# Reading a Nanobody Interface: Edits Against a DUF3240 Domain

The target, a DUF3240 domain-containing protein from a Gammaproteobacteria bacterium: MNDTEALVTLNVPPDLEEQIVDWLLAREDGTGFTSFPVYGHSTSHAGLSPTEQVTGRQRRQQFQIQIRADNVNAFIDNVRQSFGAAGIHYWVLPLTLGGHLAAPT

The starting binder, a nanobody: DVQLVESGGGLVNPGGSLRLSCAASGRSFSLYVMGWFRQAPGKEREFVVAINGNGDTFDAVSLEGRFTISRDNAKNTVYLQINSLRPEDTAVYYCASLILLGVSGSYIRAKVYYWGQGTLVTVSS

Predicted starting complex, target first:
């Protein structure tokens, strides 16, 4: 299981996109990630801006980070240190397989 | 967009205390790590202390716990309480909005996104 990888998904407020990118790029483990905009939908108004409360739709930036499974707890702890009050929603999926198909030289 | 305005600096006798304030403008104050830096004459700006949105604090080890940070999210304000002031604490103190890139042992790495204008603290005999 120590060789197993996981996909960590972070669902963050758009105002923090730059900060999350900078934080991920500064990690010493060289972890890559992808990101894309999403809309969150909730029956609760907790954490919504005044505009989001009117529209009923919550704009978020979603990040997907592939890391080793045995590093997940430390990764989440590090996110909490820097962004703990930011209303980040996260979940973790085990990966059956992952890799990089290198281009021919 | 965040604007930071410090206040509360001044002239203080050695052994005294001072409380600095930093009023933040802009939305999402509670989302950021807030911190204090200082720059003494002829020296580089150095990290003093930070507080995240949860209220956890991160101190420069060399300052011996004389610097206490707090935040009031309802007022968008960060405070720095400086106790047992010494002449070497004379510096311009800057409020900052930042992220913590690494907190390992005695070392704190941060990237600052917004700086205040600074407030001068002078400690004299």

Both chains are numbered sequentially from their first residue, so the nanobody numbers follow no antibody scheme. Structures and outcomes alike are computed here: each result is a predicted change in binding, not a measured one.

The site combines helical target residues, among them Asp15, Leu16, Gln19, Asp22, Trp23 and Ser82, with loop residues Arg27, Glu28 and Gly84 to Ala86. It offers greasy patches, acidic side chains and exposed backbone.

In the starting model, all three binder loops take part. In CDR1, Leu31 lies against target Leu16 and Ala86. In CDR2, the side chains of Asn52 and Asn54 hydrogen-bond to target backbone, and Phe58 covers Gln81. In CDR3, Ile99 sits among Gln19, Trp23 and Phe83, the backbone of Leu100 bonds to Trp23 and Ser82, and Lys111 forms a salt bridge with Asp22.

Each problem below applies its edits to the working design, the best design so far. Try to answer before reading the solution.

## Ser30Arg with Gly102Pro

Problem: Is predicted binding lost when Ser30Arg in CDR1 and Gly102Pro in CDR3 are made together?

Solution: No, it is predicted to be gained, and both edits enter the working design. Binder residue 30 only grazes target Ala85, before and after. Gly102 has no steady partner, whereas Pro102 rests on target Trp23 and Arg27. The added nonpolar surface probably suits the tryptophan, though the pair was tried together and the gain can't be assigned to either edit.

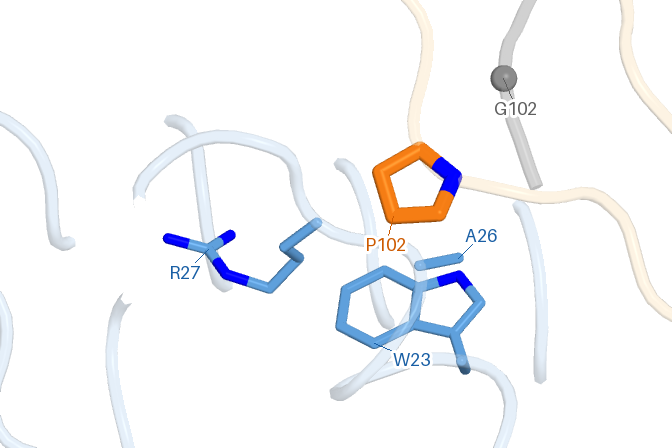
Close-up of Gly102Pro, with the old side chain gray, the new one orange, and target residues Trp23, Ala26 and Arg27 blue. In every panel, a dashed line is a polar contact in that particular model; only those that persist from model to model count as bonds in the text.

## Asn54Arg with Leu100Glu and Leu101Ile

Problem: If we introduced Asn54Arg in CDR2 with Leu100Glu and Leu101Ile in CDR3, should we expect the binder to improve?

Solution: No, a large decline is predicted, and the working design stays as it was. Asn54 sits on target Gly84 and Ala85 and hydrogen-bonds to the backbone of Ala85. Leu100 touches Ser82 and makes backbone bonds to Trp23 and Ser82, while Leu101 lightly meets Trp23 and Ala26. The model gives the variant no reliable placement, so its new contacts can't be read. Two new charges at a partly nonpolar surface may be costly, but the three edits can't be separated.

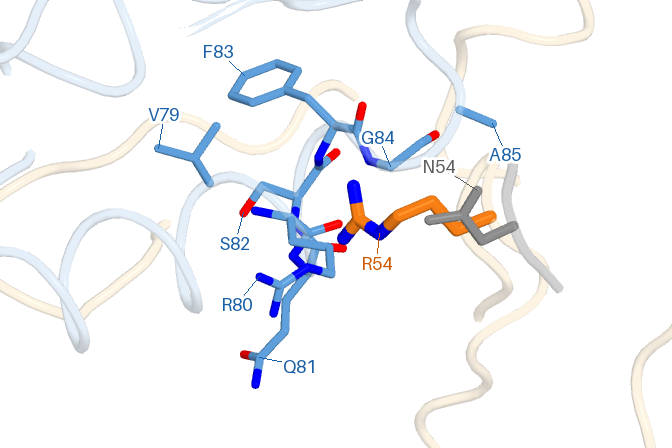
Close-up of Asn54Arg, laid onto the earlier design's pose, near target residues Arg80, Gln81, Gly84 and Ala85.

## Asn54Ala

Problem: Report the predicted binding outcome of Asn54Ala, in CDR2, relative to the working design.

Solution: Likely improved, so Ala54 is carried forward. Asn54 touches target Gly84 and Ala85, and its side chain hydrogen-bonds to the backbone of Ala85. Ala54 gives up that bond but stays against Gly84, and its own backbone now bonds to the backbone of Gly84. A small, nonpolar side chain probably fits this spot without needing a polar partner. Here the edit stands alone, so the predicted gain belongs to it.

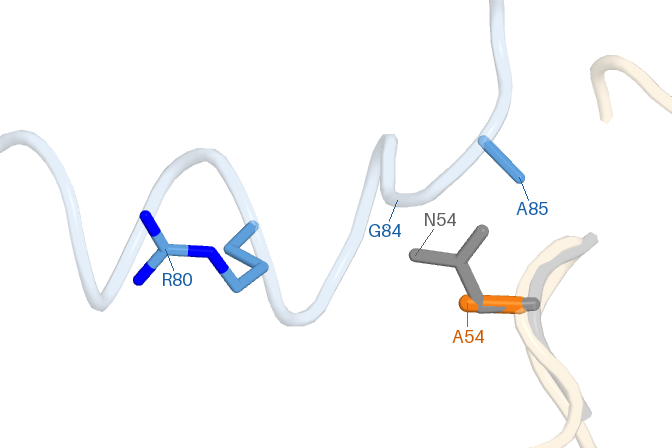
Close-up of Asn54Ala beside target residues Arg80, Gly84 and Ala85.

## Arg30Leu with Arg109Ser and Tyr113Arg

Problem: Would Arg30Leu in CDR1, with Arg109Ser and Tyr113Arg in CDR3, tighten or loosen the grip on the target?

Solution: Loosen it, by a wide margin, according to the prediction; the edits are dropped. Binder Arg30 skims target Ala85, and binder Arg109 lies near Ala26 and Glu28. Tyr113 does more, covering Gln19 and hydrogen-bonding to Asp22. No trustworthy pose emerges for the variant. Losing the tyrosine's aromatic surface is a plausible cost, yet the trial doesn't show which of the three edits does the damage.

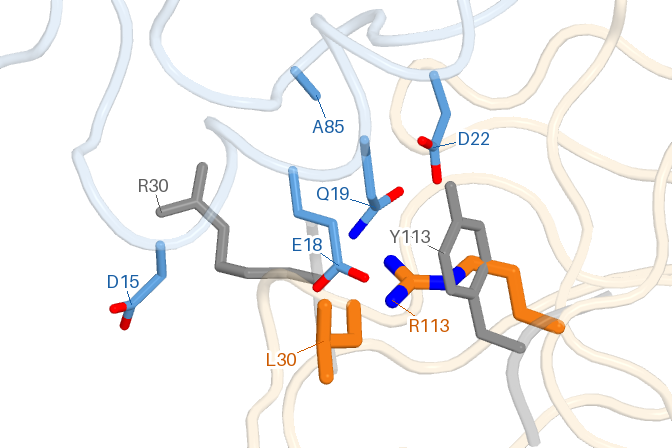
Close-up of Tyr113Arg and Arg30Leu, with target residues Asp15, Glu18, Gln19, Asp22 and Ala85.

## Phe58Met with Ile99Val and Tyr113Ile

Problem: Claim: the variant with Phe58Met in CDR2 and Ile99Val and Tyr113Ile in CDR3 is a better predicted binder than the working design. Agree or disagree?

Solution: Disagree; it is predicted to bind far worse, and the working design is kept. Phe58 covers target Gln81, Ile99 fills the space by Gln19, Trp23 and Phe83, and Tyr113 meets Gln19 and bonds to Asp22. All three replacements are nonpolar, but two aromatic rings and a hydrogen-bonding group disappear. That may explain the drop, though the modelled pose is too uncertain to show what replaces the old contacts, or to divide the blame.

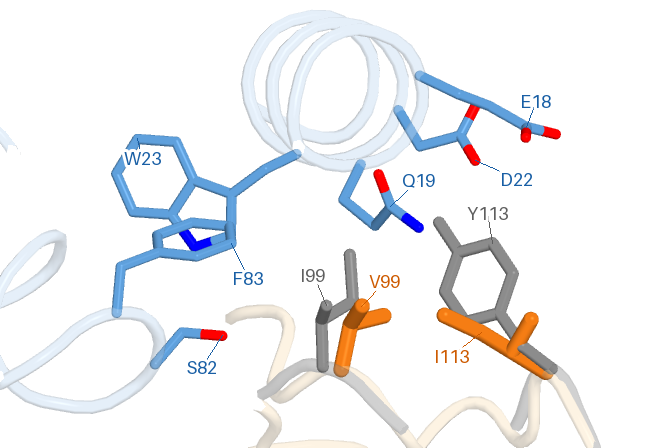
Close-up of Ile99Val and Tyr113Ile, laid onto the earlier design's pose, near target residues Gln19, Asp22, Trp23 and Phe83.

## Ala54Leu with Pro102Asp

Problem: What would you expect if Ala54Leu in CDR2 and Pro102Asp in CDR3 were applied to the binder and then tested against the target?

Solution: Expect much weaker binding, on the prediction; neither edit is kept. Leu54 reaches more of the target than Ala54 did, touching Arg80, Gly84 and Ala85, but the backbone bond to Gly84 is gone. Asp102 has no steady partner where Pro102 lay on Trp23 and Arg27. Elsewhere, Leu101 gains contact with Trp23 and Tyr113 with Asp22. A charged side chain is probably a poor stand-in for proline beside tryptophan, but the two edits remain entangled.

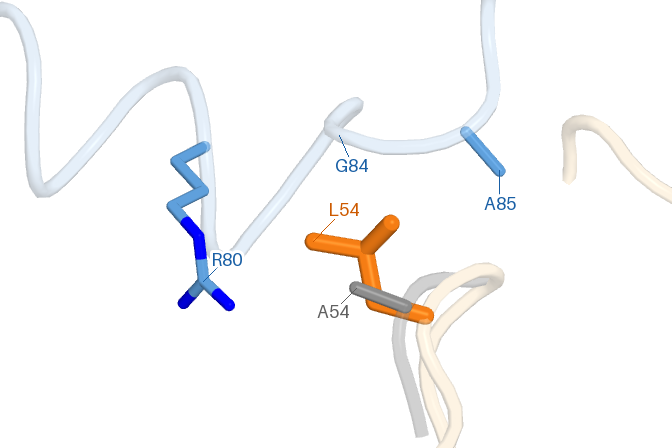
Close-up of Ala54Leu beside target residues Arg80, Gly84 and Ala85.

## Arg30Met with Val33Lys and Phe58His

Problem: Is predicted binding lost with Arg30Met and Val33Lys in CDR1 and Phe58His in CDR2?

Solution: Yes, predicted binding declines plainly, and the working design is unchanged. Met30 still makes only light contact, now with target Ala85 and Ala86. Lys33 keeps Val33's contact with Ser82 and adds a side-chain hydrogen bond to the backbone of Gln81. His58, however, loses Phe58's hold on Gln81, and the backbone of Leu100 loses its bonds to Trp23 and Ser82. Leu31 and Ile99 pick up Pro13 and Asp22. The new lysine bond apparently doesn't repay these losses, whichever edit causes them.

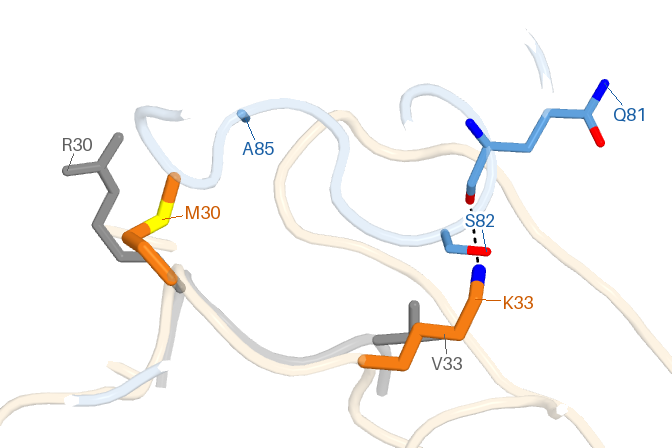
Close-up of Val33Lys and Arg30Met, with target residues Gln81, Ser82 and Ala85.

## Ser28Thr with Tyr32Phe and Phe58Tyr

Problem: If we introduced Ser28Thr and Tyr32Phe in CDR1 with Phe58Tyr in CDR2, should we expect the binder to improve?

Solution: Yes, improvement is predicted, and all three edits join the working design. Ser28 has no steady partner in the working design, while Thr28 settles against target Asp15. Phe32 gives up Tyr32's hydrogen bond to Gln19 but keeps the contact with that residue. Tyr58 covers Gln81 just as Phe58 did. Threonine's extra methyl group may help at position 28, but the three edits share the credit.

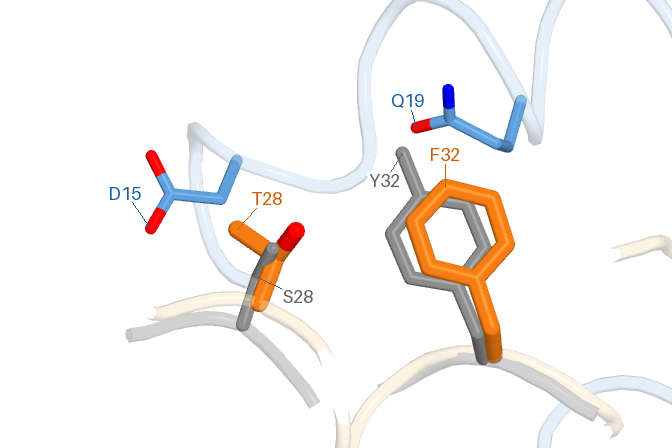
Close-up of Tyr32Phe and Ser28Thr, with target residues Asp15 and Gln19.

## Thr28Phe with Ile99Gly and Pro102Gly

Problem: Report the predicted binding outcome of Thr28Phe in CDR1 with Ile99Gly and Pro102Gly in CDR3, relative to the working design.

Solution: Likely impaired, and severely; the edits are set aside. Thr28 rests on target Asp15. Ile99 is in contact with Gln19, Trp23 and Phe83, and Pro102 with Trp23, Ala26 and Arg27. The two glycines remove both CDR3 side chains from the neighborhood of Trp23, a likely loss of nonpolar contact. The variant's placement is unreliable, and the share owed to Phe28 is unknown.

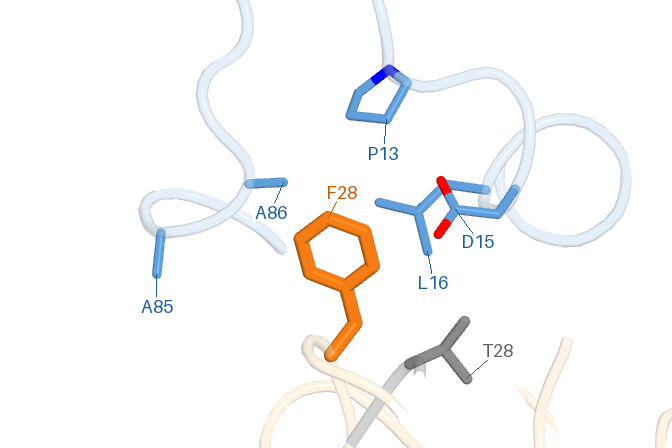
Close-up of Thr28Phe, with target residues Pro13, Asp15, Leu16, Ala85 and Ala86.

## Leu31Trp with Leu100Ala

Problem: Would Leu31Trp in CDR1 and Leu100Ala in CDR3 tighten or loosen the grip on the target?

Solution: Loosen it greatly, by the prediction, so both leucines stay. Leu31 sits against target Leu16 and Ala86. Leu100 touches Ser82, and its backbone bonds to Trp23 and Ser82. One edit adds bulk and the other removes it, and either change in size could disturb the fit. With no dependable pose and both edits made at once, the contacts can't settle which matters more.

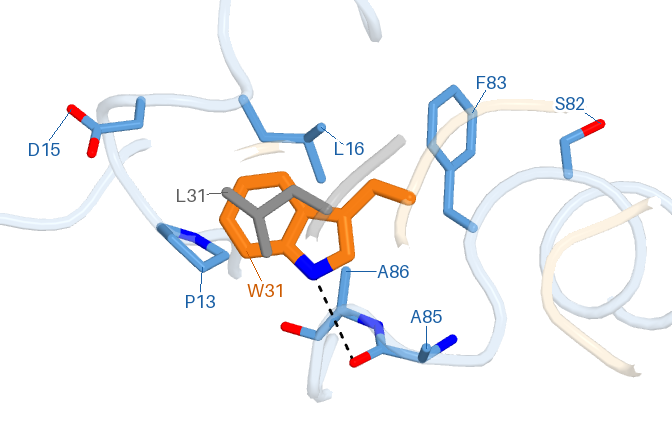
Close-up of Leu31Trp, with target residues Asp15, Leu16, Ser82 and Ala86 among those drawn.

## Leu101Phe

Problem: Claim: the Leu101Phe variant, edited in CDR3, is a better predicted binder than the working design. Agree or disagree?

Solution: Disagree; it is predicted to bind far worse, and Leu101 remains. Phe101 actually touches more of the target: Asp22 and Trp23 as well as the Ala26 that Leu101 already meets. The losses lie elsewhere. Ala54 drops its backbone bond to Gly84, Leu100 its contact with Ser82, and Pro102 its contact with Arg27, while Leu31 gains Asp15. The larger ring probably shifts its neighbors, so local contact alone is a poor guide here.

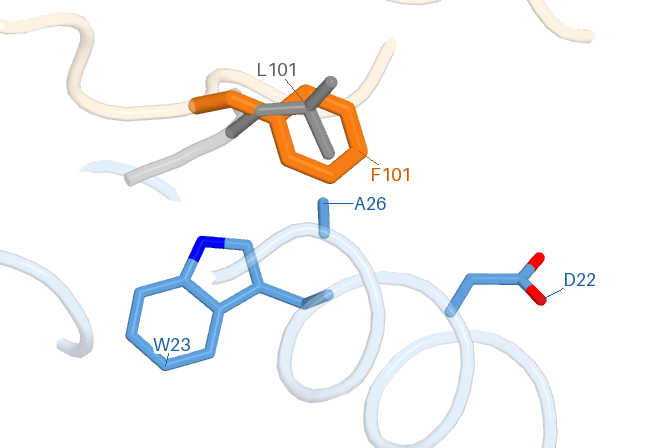
Close-up of Leu101Phe beside target residues Asp22, Trp23 and Ala26.

## Tyr58Asn with Ile99Arg and Pro102Val

Problem: What would you expect if Tyr58Asn in CDR2, with Ile99Arg and Pro102Val in CDR3, were applied to the binder and then tested against the target?

Solution: Expect much weaker binding, as predicted; the working design stands. Tyr58 lies over target Gln81, Ile99 contacts Gln19, Trp23 and Phe83, and Pro102 meets Trp23, Ala26 and Arg27. Arg99 would bring a charge to a spot where a nonpolar side chain had been touching two aromatic residues, a plausible penalty. The pose can't be trusted in detail, and the other two edits may contribute.

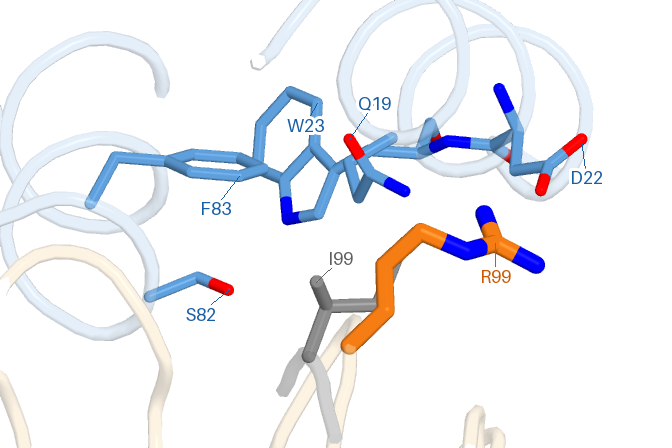
Close-up of Ile99Arg, laid onto the earlier design's pose, near target residues Gln19, Asp22, Trp23, Ser82 and Phe83.

## Ala54Gly with Leu100Lys

Problem: Is predicted binding lost with Ala54Gly in CDR2 and Leu100Lys in CDR3?

Solution: Yes, predicted binding falls sharply, and neither edit is adopted. Gly54 merely brushes target Ala85, without Ala54's backbone bond to Gly84. Lys100 keeps the backbone bonds to Trp23 and Ser82 and adds a hydrogen bond to Gln81, but loses Leu100's contact with Ser82. Val33 also leaves Ser82, and Asn52 loses its bonds to the backbone of Arg80 and Gln81. New contacts from Leu31, Tyr58 and Tyr113 don't offset this in the prediction. Trading a nonpolar side chain for a charged one may be part of the cost.

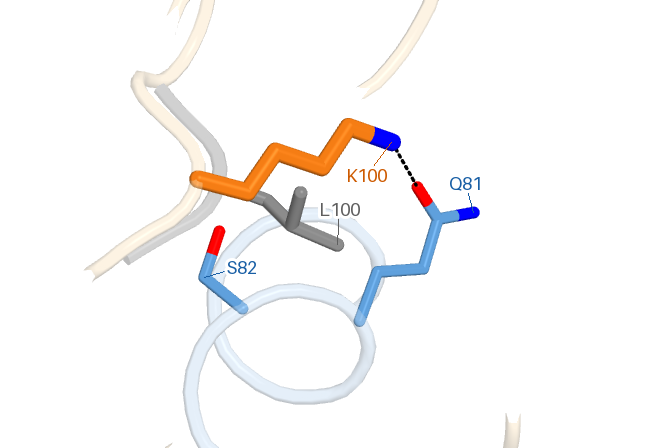
Close-up of Leu100Lys beside target residues Gln81 and Ser82.

## Tyr113Leu

Problem: If we introduced Tyr113Leu in CDR3, should we expect the binder to improve?

Solution: No, a large decline is predicted, and Tyr113 is retained. Tyr113 covers target Gln19 and hydrogen-bonds to Asp22. Leucine is nonpolar but has neither an aromatic ring nor a hydroxyl, so it can't reproduce both roles, which is the likely reason for the drop. The variant's own contacts are too uncertain to describe, but a single edit is enough to produce the predicted loss.

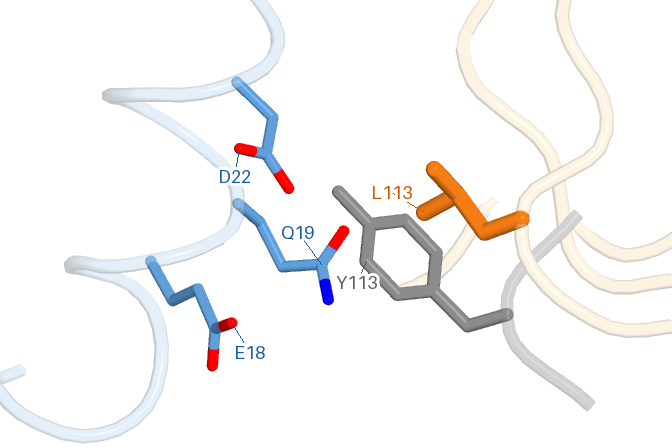
Close-up of Tyr113Leu beside target residues Glu18, Gln19 and Asp22.

## Tyr113Arg

Problem: Report the predicted binding outcome of Tyr113Arg alone, in CDR3, relative to the working design.

Solution: Likely impaired, again by a large margin, so the tyrosine stays. Tyr113 has the same two partners, target Gln19 and Asp22. An arginine near acidic Asp22 and Glu18 sounds attractive on charge alone, yet the model finds no convincing pose for it. Opposite charge probably doesn't make up for the lost aromatic surface. This edit, part of an earlier trio, is now predicted to be harmful by itself.

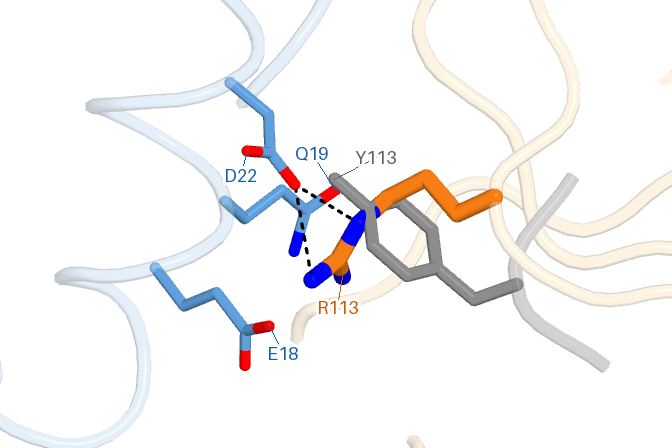
Close-up of Tyr113Arg beside target residues Glu18, Gln19 and Asp22.

## Asn52Arg with Tyr58Thr and Leu100Gly

Problem: Would Asn52Arg and Tyr58Thr in CDR2, with Leu100Gly in CDR3, tighten or loosen the grip on the target?

Solution: Loosen it considerably, in the prediction, and all three edits are rejected. The side chain of Asn52 hydrogen-bonds to the backbone of target Arg80 and Gln81, Tyr58 covers Gln81, and Leu100 touches Ser82 besides making its backbone bonds. Arginine is much larger than asparagine, while the other two replacements shed nonpolar surface. Each could hurt, but the uncertain pose gives no way to rank them.

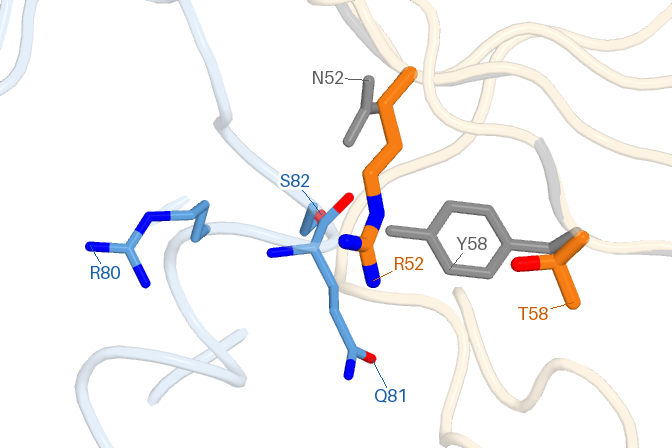
Close-up of Asn52Arg and Tyr58Thr, laid onto the earlier design's pose, near target residues Arg80, Gln81 and Ser82.

## Leu31His

Problem: Claim: the Leu31His variant, edited in CDR1, is a better predicted binder than the working design. Agree or disagree?

Solution: Disagree; it is predicted to bind far worse, and Leu31 stays. His31 keeps contact with target Ala86 but exchanges Leu16 for Pro13. Thr28 also loses Asp15, and Asn52 loses its bond to the backbone of Arg80. Histidine is more polar than leucine, so it is probably a weaker match for the nonpolar Leu16. The edit is alone, so the predicted loss is its own.

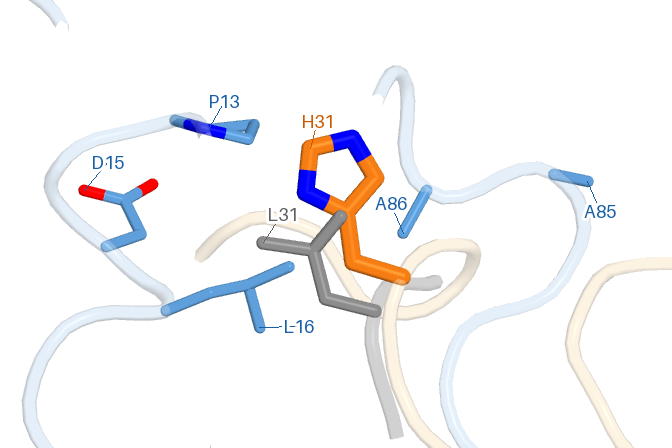
Close-up of Leu31His, with target residues Pro13, Asp15, Leu16, Ala85 and Ala86.

## Leu100Thr

Problem: What would you expect if Leu100Thr, in CDR3, were applied to the binder and then tested against the target?

Solution: Expect much weaker binding, on the prediction; Leu100 is kept. Thr100 forms a hydrogen bond to target Ser82, but Leu100's backbone bonds to Trp23 and Ser82 are lost, as is its side-chain contact with Ser82. Val33 also leaves Ser82, Asn52 loses the backbone of Arg80, and Ala54 loses its backbone bond to Gly84. A smaller, more polar side chain probably holds this part of the loop less well.

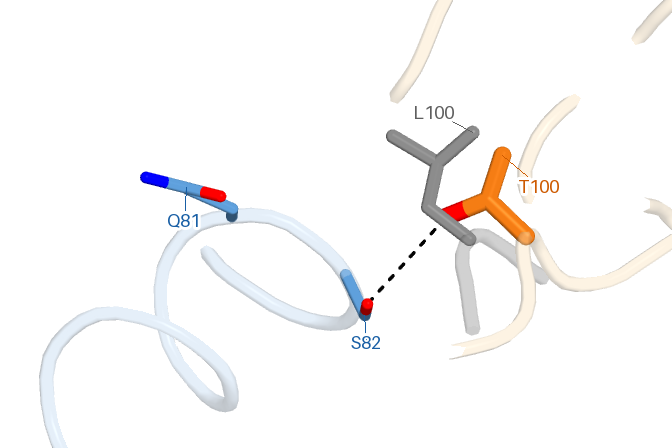
Close-up of Leu100Thr beside target residues Gln81 and Ser82.

## The final design and what the target wants

The best design overall carries Ser28Thr, Ser30Arg, Tyr32Phe, Asn54Ala, Phe58Tyr and Gly102Pro: DVQLVESGGGLVNPGGSLRLSCAASGRTFRLFVMGWFRQAPGKEREFVVAINGAGDTYDAVSLEGRFTISRDNAKNTVYLQINSLRPEDTAVYYCASLILLPVSGSYIRAKVYYWGQGTLVTVSS

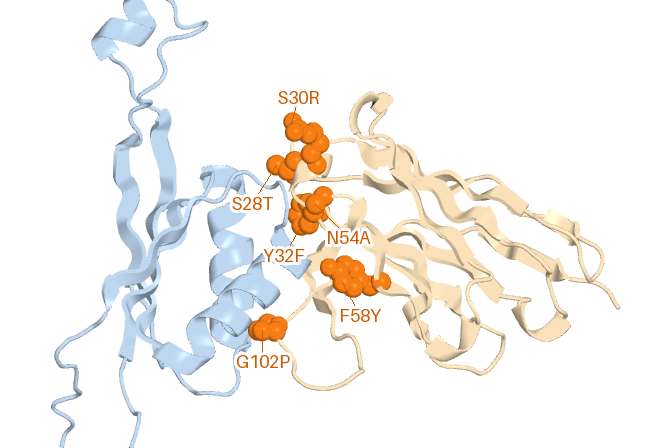
The whole final complex, with the target pale blue, the binder pale orange, and the side chains that differ from the start shown as orange spheres.

It is predicted to bind far better than the starting design, and its modelled interface is moderately confident.

The predictions favor a nonpolar core in CDR3. Leucine is favored at 100 and 101: threonine at 100 and phenylalanine at 101 are each predicted to be costly alone. Isoleucine at 99 and proline at 102 suit the surface around target Trp23, though every edit at those positions came in company. Tyrosine at 113 has the clearest support, since leucine and arginine each fail alone in the prediction; the position seems to need an aromatic side chain that can also hydrogen-bond to Asp22.

In CDR1, leucine at 31 is favored against Leu16 and Ala86, and histidine there is predicted to hurt. Threonine at 28 and phenylalanine at 32 belong to a favorable trio, so their separate worth is unknown. Arginine at 30 makes little contact, and its value is equally unclear.

In CDR2, small alanine at 54 is favored beside Gly84; the larger and smaller replacements fared badly, but only in combinations. An aromatic residue at 58 covers Gln81, and asparagine at 52 reaches target backbone, with the same caution about mixed edits. Lys111 and Arg109 pair with acidic Asp22 and Glu28 in the final model; Lys111 was never varied, and Arg109 only alongside other edits.

What to avoid, on these predictions, is putting charge or extra bulk into the nonpolar core, or counting a new local contact as a gain before checking what the rest of the interface gives up.